The target is a glutamine amidotransferase from Methanomicrobiaceae. Its site combines a largely hydrophobic helical surface near the C-terminus with neighboring loops.

Target sequence: MDKNVYLYVCPDLADWEASLAIAMISNLNTDLPKKMSYNIVTFGLTRDPVKTSGGVTILPDCDVDAVDLTEAAMVILPGSSHYEHDDPAQLVPLIRNCINNNIPVAAICGGTLFLARHGFLDTVRHTSCGQEWLKEHAPDYRGEHLYEAVPSVSDGGIITANPLGFVDFAYNIIQALDVFSPEFLEIWHGAVKSGYLDVDQF

The binder is a 114-residue nanobody (VHH), which starts as: QVQLVESGGGLVQAEGSLRLSCLVSGDISEVIGIGWYRQAPGKQREFVARIIFGIIPQYADSVRGRFTISKDNSKKTLYLQMGSLQPEDTAVYYCRLVKKRSYWGQGTQVTVSS

The predicted pose of the binder on its target:
Amino acid sequence: MDKNVYLYVCPDLADWEASLAIAMISNLNTDLPKKMSYNIVTFGLTRDPVKTSGGVTILPDCDVDAVDLTEAAMVILPGSSHYEHDDPAQLVPLIRNCINNNIPVAAICGGTLFLARHGFLDTVRHTSCGQEWLKEHAPDYRGEHLYEAVPSVSDGGIITANPLGFVDFAYNIIQALDVFSPEFLEIWHGAVKSGYLDVDQF
Amino acid sequence: QVQLVESGGGLVQAEGSLRLSCLVSGDISEVIGIGWYRQAPGKQREFVARIIFGIIPQYADSVRGRFTISKDNSKKTLYLQMGSLQPEDTAVYYCRLVKKRSYWGQGTQVTVSS
Repeated sequence: MDKNVYLYVCPDLADWEASLAIAMISNLNTDLPKKMSYNIVTFGLTRDPVKTSGGVTILPDCDVDAVDLTEAAMVILPGSSHYEHDDPAQLVPLIRNCINNNIPVAAICGGTLFLARHGFLDTVRHTSCGQEWLKEHAPDYRGEHLYEAVPSVSDGGIITANPLGFVDFAYNIIQALDVFSPEFLEIWHGAVKSGYLDVDQF
Repeated sequence: QVQLVESGGGLVQAEGSLRLSCLVSGDISEVIGIGWYRQAPGKQREFVARIIFGIIPQYADSVRGRFTISKDNSKKTLYLQMGSLQPEDTAVYYCRLVKKRSYWGQGTQVTVSS
């Protein structure tokens, strides 16, 4: 009964960017009393193992062609240095189908560059690694008037973040997937951002 | 919608040990924290130990190193293992669960004789 959250994995994947989000939403994490939880499924362009920027080897659960949108709650595009040189245009039909079927897409760092290059940020509010960085690497990008210089933005079913905004990225993903109530989400977010929680104030 | 029942209190000699239990029933979704407080005769209730977000233990300075908090999710039970007990630890011990508001148990008496 648990829907899938699909995590794109690729060479030089930035280990930290999606890790908090998937840990919070995963149905394997039973220590948190969540409203909702999800099955995390990794996919690559192929099934070949990839090595992250942190040196961790990931064997994808499937390839992109096996992603089943009828079972999907979200697709997550974490960052990698390879987006700048090896645009995964193979993902464009998947992302377009997500948007057409109201399946949220979340992208961080280089994942936002992919979205910009393919027109997915032209009509929604968003953020990235920097406005000038995005214009330099995506010359056909037309979303400049919707750019917000904040850690993460959620608009129109698309969640974006810069690489240091991984806590706010997780916040927006948790909110979109209804994992915590609004009140609990705020408490959780404040505690994670500060590293502190005073329980006696409740 | 949440109920807490403490047990395991009693009379013990100084330097002895006790294990308190707190059985939790009702809706435990979105629990911020669960823990132990105590109130000695003529004193205000004070914090002893708690677990926040289901995993992070915190202890009052007066019990650090002597008391251990733990839980068993399958039994819906919170524990307080108390070691090296001193007469100053004599108090009624209360289980507290925090969600949007606090829920308290009725307390269990711990008496440490010298």

All structures and binding outcomes described here come from computational prediction, not measurement. Numbering runs sequentially along each chain and follows no antibody scheme.

Initially, the binder's E30 meets target P33 and S181, while its I32 and F53 lie against the hydrophobic patch around target F184. Binder Y37, R50 and R96 converge on target D200, and binder K100 pairs with target E183. Each variant is made from, and compared with, the best design so far, called the incumbent.

## Variant 1: E30Y

E30Y, in CDR1, has a strongly negative predicted effect. The glutamate hydrogen-bonds to target S181, rests against F184 and pairs backbone to backbone with P33. With tyrosine, the binder cannot be placed reliably, probably because a bulky ring cannot reproduce the polar fit at target S181.

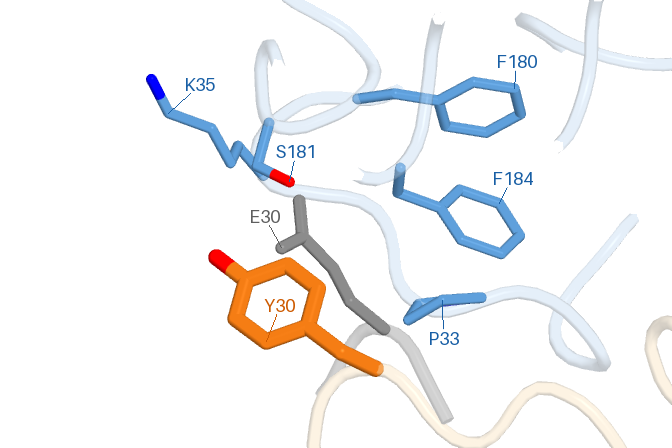
E30Y beside target P33, S181 and F184, with the old side chain gray, the new one orange and target residues blue. The close-ups each come from a single predicted structure, whose polar contacts are dashed; only those that persist from model to model count as bonds in the text.

## Variant 2: I32N and I52M

Combining I32N in CDR1 with I52M in CDR2 is computed to be highly unfavorable. Binder I32 touches target F184, I187 and F202, and binder I52 touches target V199. The variant has no dependable binding mode. A polar amide plausibly suits that greasy patch poorly, though the methionine could also be responsible.

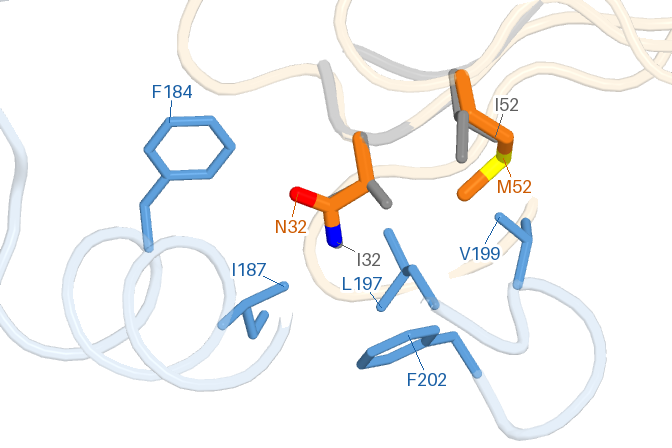
I32N and I52M laid onto the incumbent's pose, near target F184, I187, V199 and F202.

## Variant 3: I32V and I52M

With I32V accompanying I52M, predicted binding is again far weaker. Valine keeps hydrophobic character opposite target F184, I187 and F202, yet the binder's placement remains uncertain. Either the shared methionine fits badly against target V199, or binder position 32 needs the full isoleucine, or both.

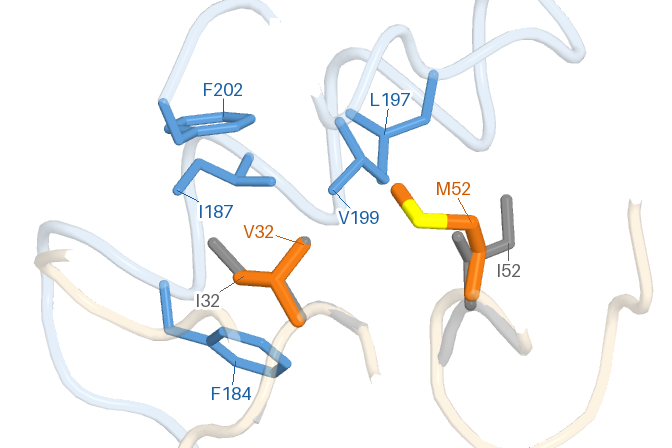
I32V and I52M superimposed on the incumbent's pose, with target F184, I187, V199 and F202.

## Variant 4: F53I and G54N

The adjacent CDR2 changes F53I and G54N are predicted to be severely damaging. The phenylalanine spans target F184, W188, A191 and L197, while the glycine only grazes target D31. No convincing complex emerges afterward. Isoleucine may cover too little of the patch, and replacing glycine may also strain the loop.

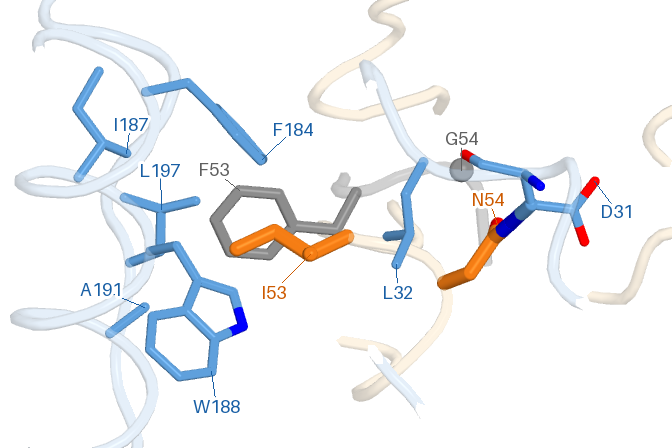
F53I and G54N among target D31, F184, W188, A191 and L197.

## Variant 5: I52L and R96N

I52L in CDR2 and R96N in CDR3 make predicted binding much weaker. In the incumbent, I52 leans on target V199, and the arginine forms a salt bridge with target D200 and a hydrogen bond to the backbone of F202. The variant finds no reliable orientation. Losing arginine's charge and reach is a likely cause, although it cannot be separated from the leucine's altered branching.

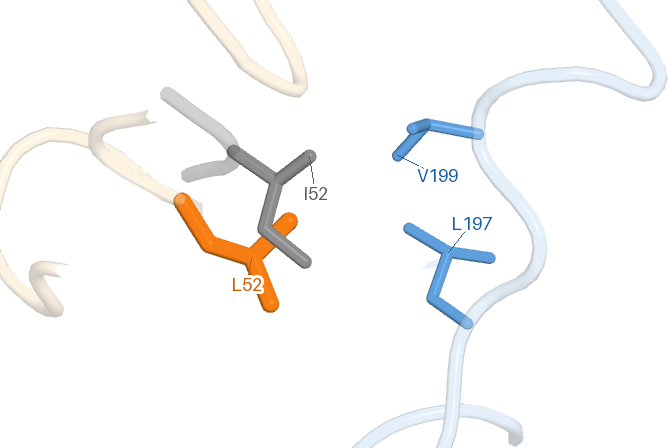
I52L next to target L197 and V199.

## Variant 6: V31E

The predicted effect of V31E, in CDR1, is sharply negative. Valine only brushes target P33 and F184, so its contacts do not explain why the variant lacks a credible pose. Perhaps a charge here disturbs the loop between binder E30 and I32. The starting design remains the incumbent.

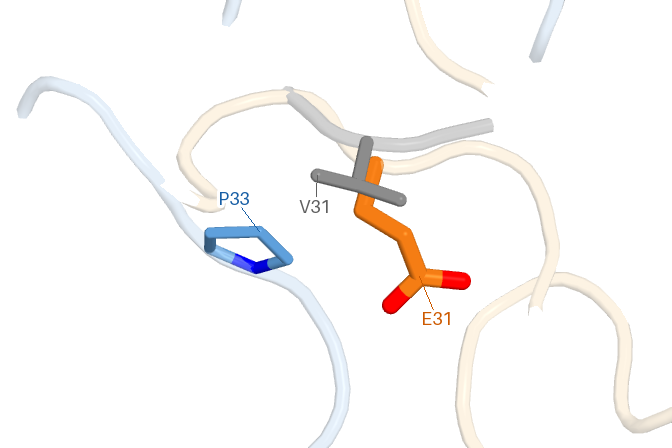
V31E beside target P33.

## Variant 7: G33A and Q58E

G33A in CDR1 with Q58E in CDR2 is computed to be favorable, and both enter the incumbent. Alanine reaches target V199, where glycine has no consistent contact; binder position 58 has none before or after. Elsewhere, binder I28, S29 and N73 gain contacts with target P33, K34 and the T30 backbone, respectively, while binder V98 leaves target V199. The added methyl may fill a small gap, but neither change is tested alone.

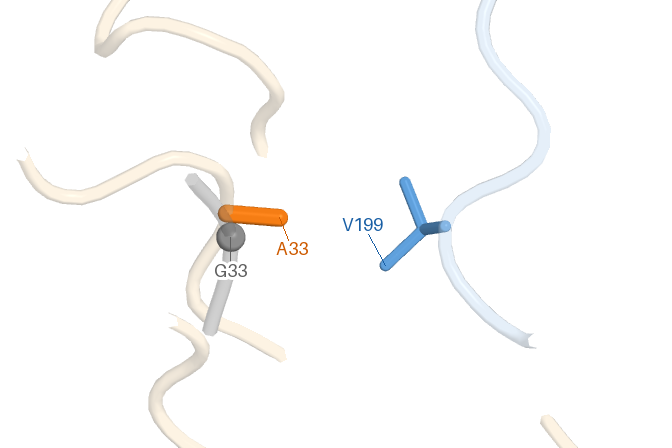
G33A facing target V199.

## Variant 8: E30W and R50F

Predicted binding is far weaker with E30W in CDR1 and R50F in CDR2. The glutamate hydrogen-bonds to target S181, and the arginine lies along target V199 while forming a salt bridge with D200. With aromatic rings in their place, the pose is unresolved, presumably because one or both polar anchors are needed.

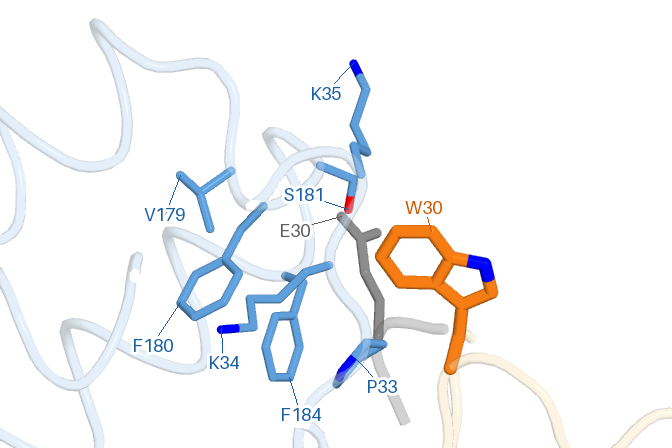
E30W near target P33, K35, F180, S181 and F184.

## Variant 9: R50T and F53L

R50T and F53L, both in CDR2, are computed to be very unfavorable. Threonine cannot keep the salt bridge to target D200, and leucine offers less surface than the ring that contacts target F184, I187, W188, A191 and L197. Either loss could explain why the binder no longer docks convincingly.

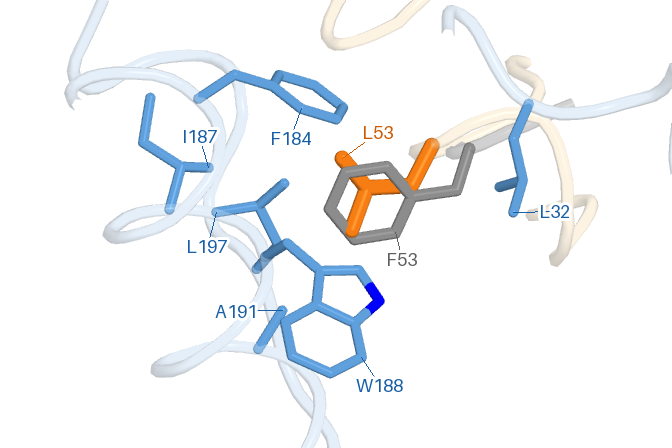
F53L with target F184, I187, W188, A191 and L197.

## Variant 10: P57I and K100L

P57I in CDR2 and K100L in CDR3 are together predicted to be advantageous, and both are carried forward. In the incumbent, the lysine only skims target E183, whereas leucine settles against it. Binder S102 also gains a hydrogen bond to the backbone of target F202. Neither residue at binder position 57 makes lasting target contact. Closer packing by leucine may help, but so might an indirect effect of removing proline.

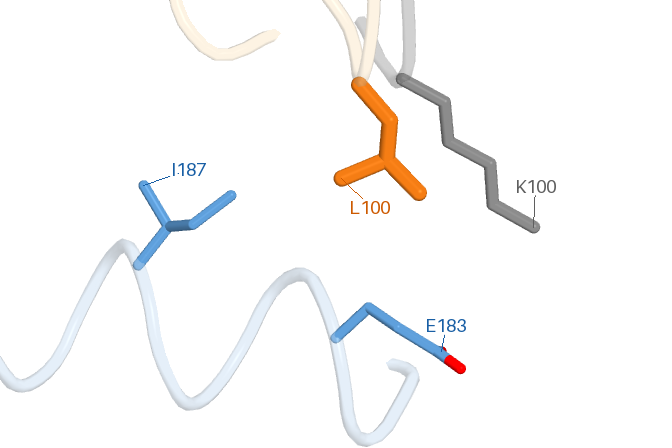
K100L beside target E183 and I187.

## Variant 11: A33R and K99I

A33R in CDR1 plus K99I in CDR3 has a strongly negative predicted effect. The alanine sits against target V199, while the lysine has only glancing contact with target F202. The variant yields no trustworthy arrangement. Arginine probably overfills the space occupied by a methyl group, although K99I may contribute.

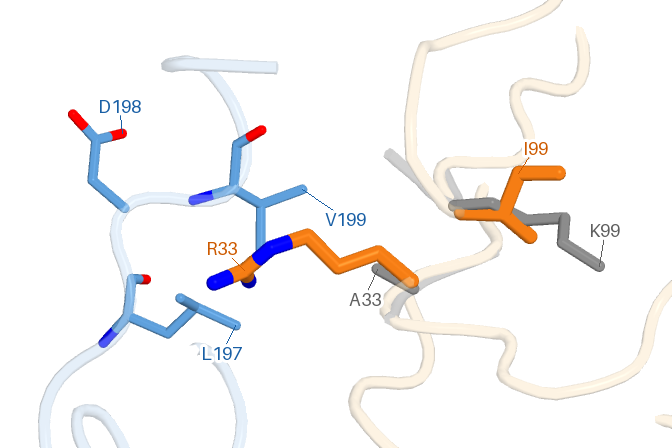
A33R and K99I laid onto the incumbent's pose, near target L197, D198 and V199.

## Variant 12: R50F and S102F

R50F in CDR2, now paired with S102F in CDR3, is predicted to be severely damaging. The incumbent uses these positions for a salt bridge to target D200 and a hydrogen bond to the backbone of target F202. No well-defined complex remains. This again suggests a need for binder R50, though the second ring might itself crowd the interface.

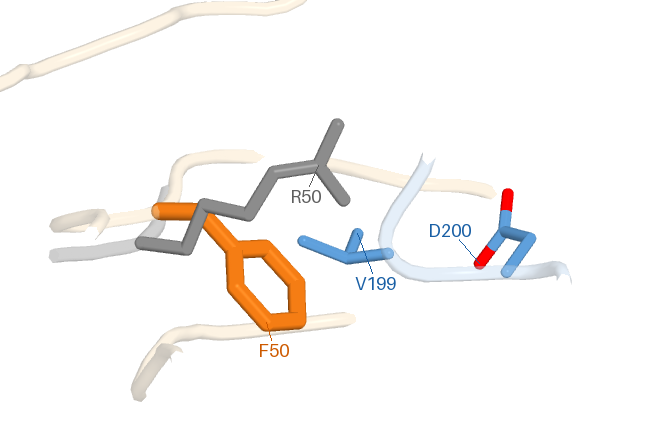
R50F opposite target V199 and D200.

## Variant 13: E30F and R96S

E30F in CDR1 and R96S in CDR3 give much weaker predicted binding. Phenylalanine lacks the carboxylate that suits target S181. Serine is neutral and probably too short to replace an arginine that engages target D200 and the backbones of V199 and F202. The binder's position becomes uncertain, as with every aromatic tried in place of its E30.

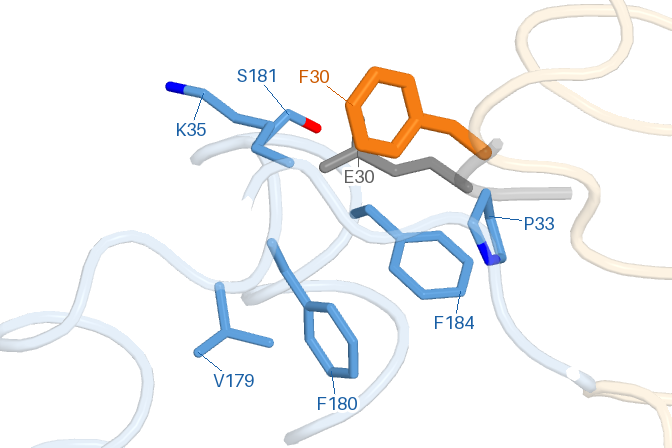
E30F among target P33, K35, F180, S181 and F184.

## Variant 14: R96Y

On its own, R96Y in CDR3 is computed to be unfavorable. Tyrosine makes no persistent target contact, giving up the salt bridge to target D200 and the hydrogen bonds to the V199 and F202 backbones. Binder F53 also loses touch with target W188, and binder K71 with the backbone of target D31. This isolates the value of the arginine, which may help seat the whole binder.

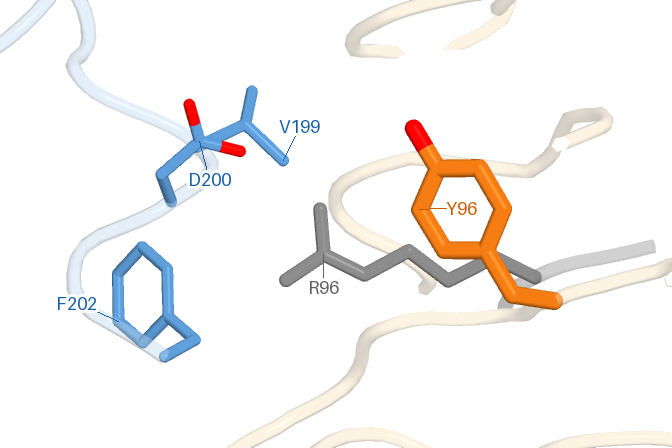
R96Y near target V199, D200 and F202.

## Variant 15: S29T

The predicted effect of S29T, in CDR1, is positive, making this variant the incumbent. Serine contacts target K34; threonine keeps that contact and also reaches target P33. Its extra methyl appears to add a nonpolar fit against the proline ring while preserving the hydroxyl.

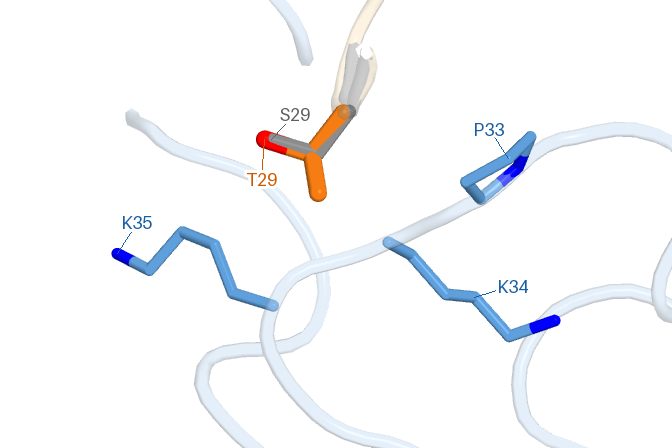
S29T alongside target P33, K34 and K35.

## Variant 16: T29Q and R50M

T29Q in CDR1 with R50M in CDR2 is predicted to be highly damaging. Glutamine retains target K34 but loses P33, and methionine retains target V199 but loses the salt bridge to D200. Binder Y37 also drops its hydrogen bond to target D200, and binder I28 and N73 part from target P33. Hydrophobic contact alone seems a poor substitute for arginine, though the glutamine may share the blame.

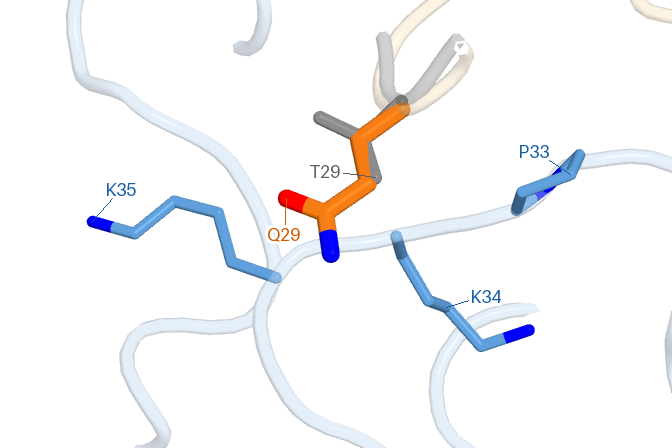
T29Q next to target P33, K34 and K35.

## Variant 17: L100F

Predicted binding is weaker with L100F in CDR3. Leucine rests on target E183, and phenylalanine touches both E183 and F184, so the contacts do not explain the decline. The rigid ring may fit less comfortably despite reaching more of the target.

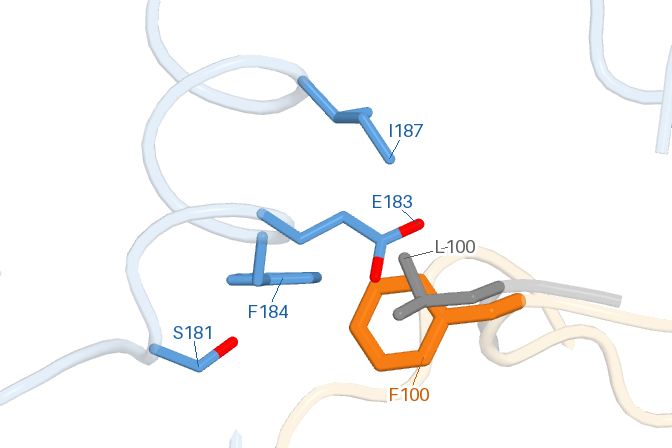
L100F with target S181, E183, F184 and I187.

## Variant 18: T29S and L100K

Restoring starting residues through T29S in CDR1 and L100K in CDR3 is computed to be unfavorable. Serine keeps target K34 but loses P33, which binder N73 also stops touching. Lysine stays against target E183 and adds a salt bridge to it, yet the pair still falls short. Undoing S29T could account for this, leaving the lysine's own effect uncertain.

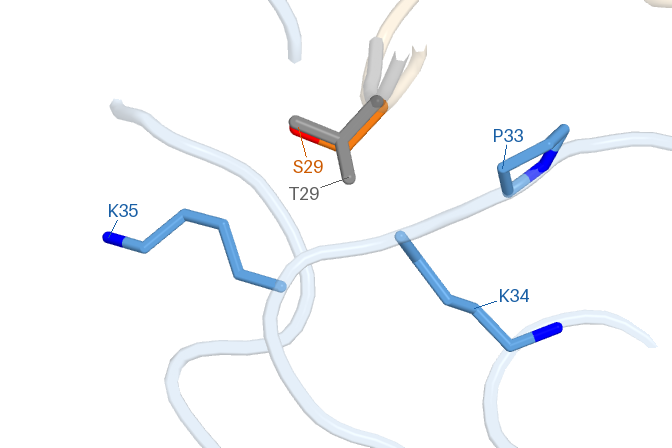
T29S beside target P33, K34 and K35.

## The final design and what the target wants

The best design is variant 15, carrying S29T, G33A, P57I, Q58E and K100L. Its predicted binding is far stronger than that of the starting design, and its interface is modelled with moderate confidence.

Final sequence: QVQLVESGGGLVQAEGSLRLSCLVSGDITEVIAIGWYRQAPGKQREFVARIIFGIIIEYADSVRGRFTISKDNSKKTLYLQMGSLQPEDTAVYYCRLVKLRSYWGQGTQVTVSS

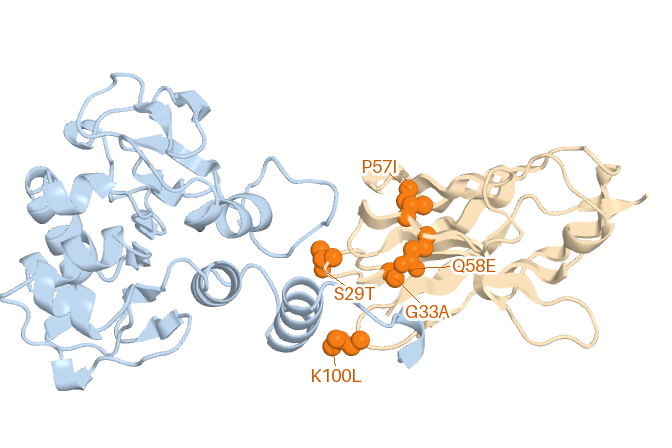
The final complex, with the target pale blue, the binder pale orange and side chains that differ from the start as orange spheres.

The predictions favor a hydrophobic center held between polar anchors. In the center, binder I32 and F53 cover target F184, I187, W188 and their neighbors, while binder I52 and a small alanine at position 33 meet target V199. On one side, binder E30 supplies hydrogen bonds to target S181. On the other, binder R50 and R96 offer long, positively charged side chains to target D200, supported by binder Y37. Single changes back the choice of E30 and R96; the evidence for R50 and the central residues comes from paired changes.

At the edges, the predictions favor modest side chains: threonine at binder position 29 against target P33 and K34, and leucine over phenylalanine at binder position 100 beside target E183. Binder I57 and E58 are retained without evidence of their individual value.

The predictions argue against aromatic or other neutral replacements for the charged anchors and against glutamate at binder position 31. More tentatively, they also disfavor shrinking or reshaping the central hydrophobic side chains and putting a large charged residue at binder position 33.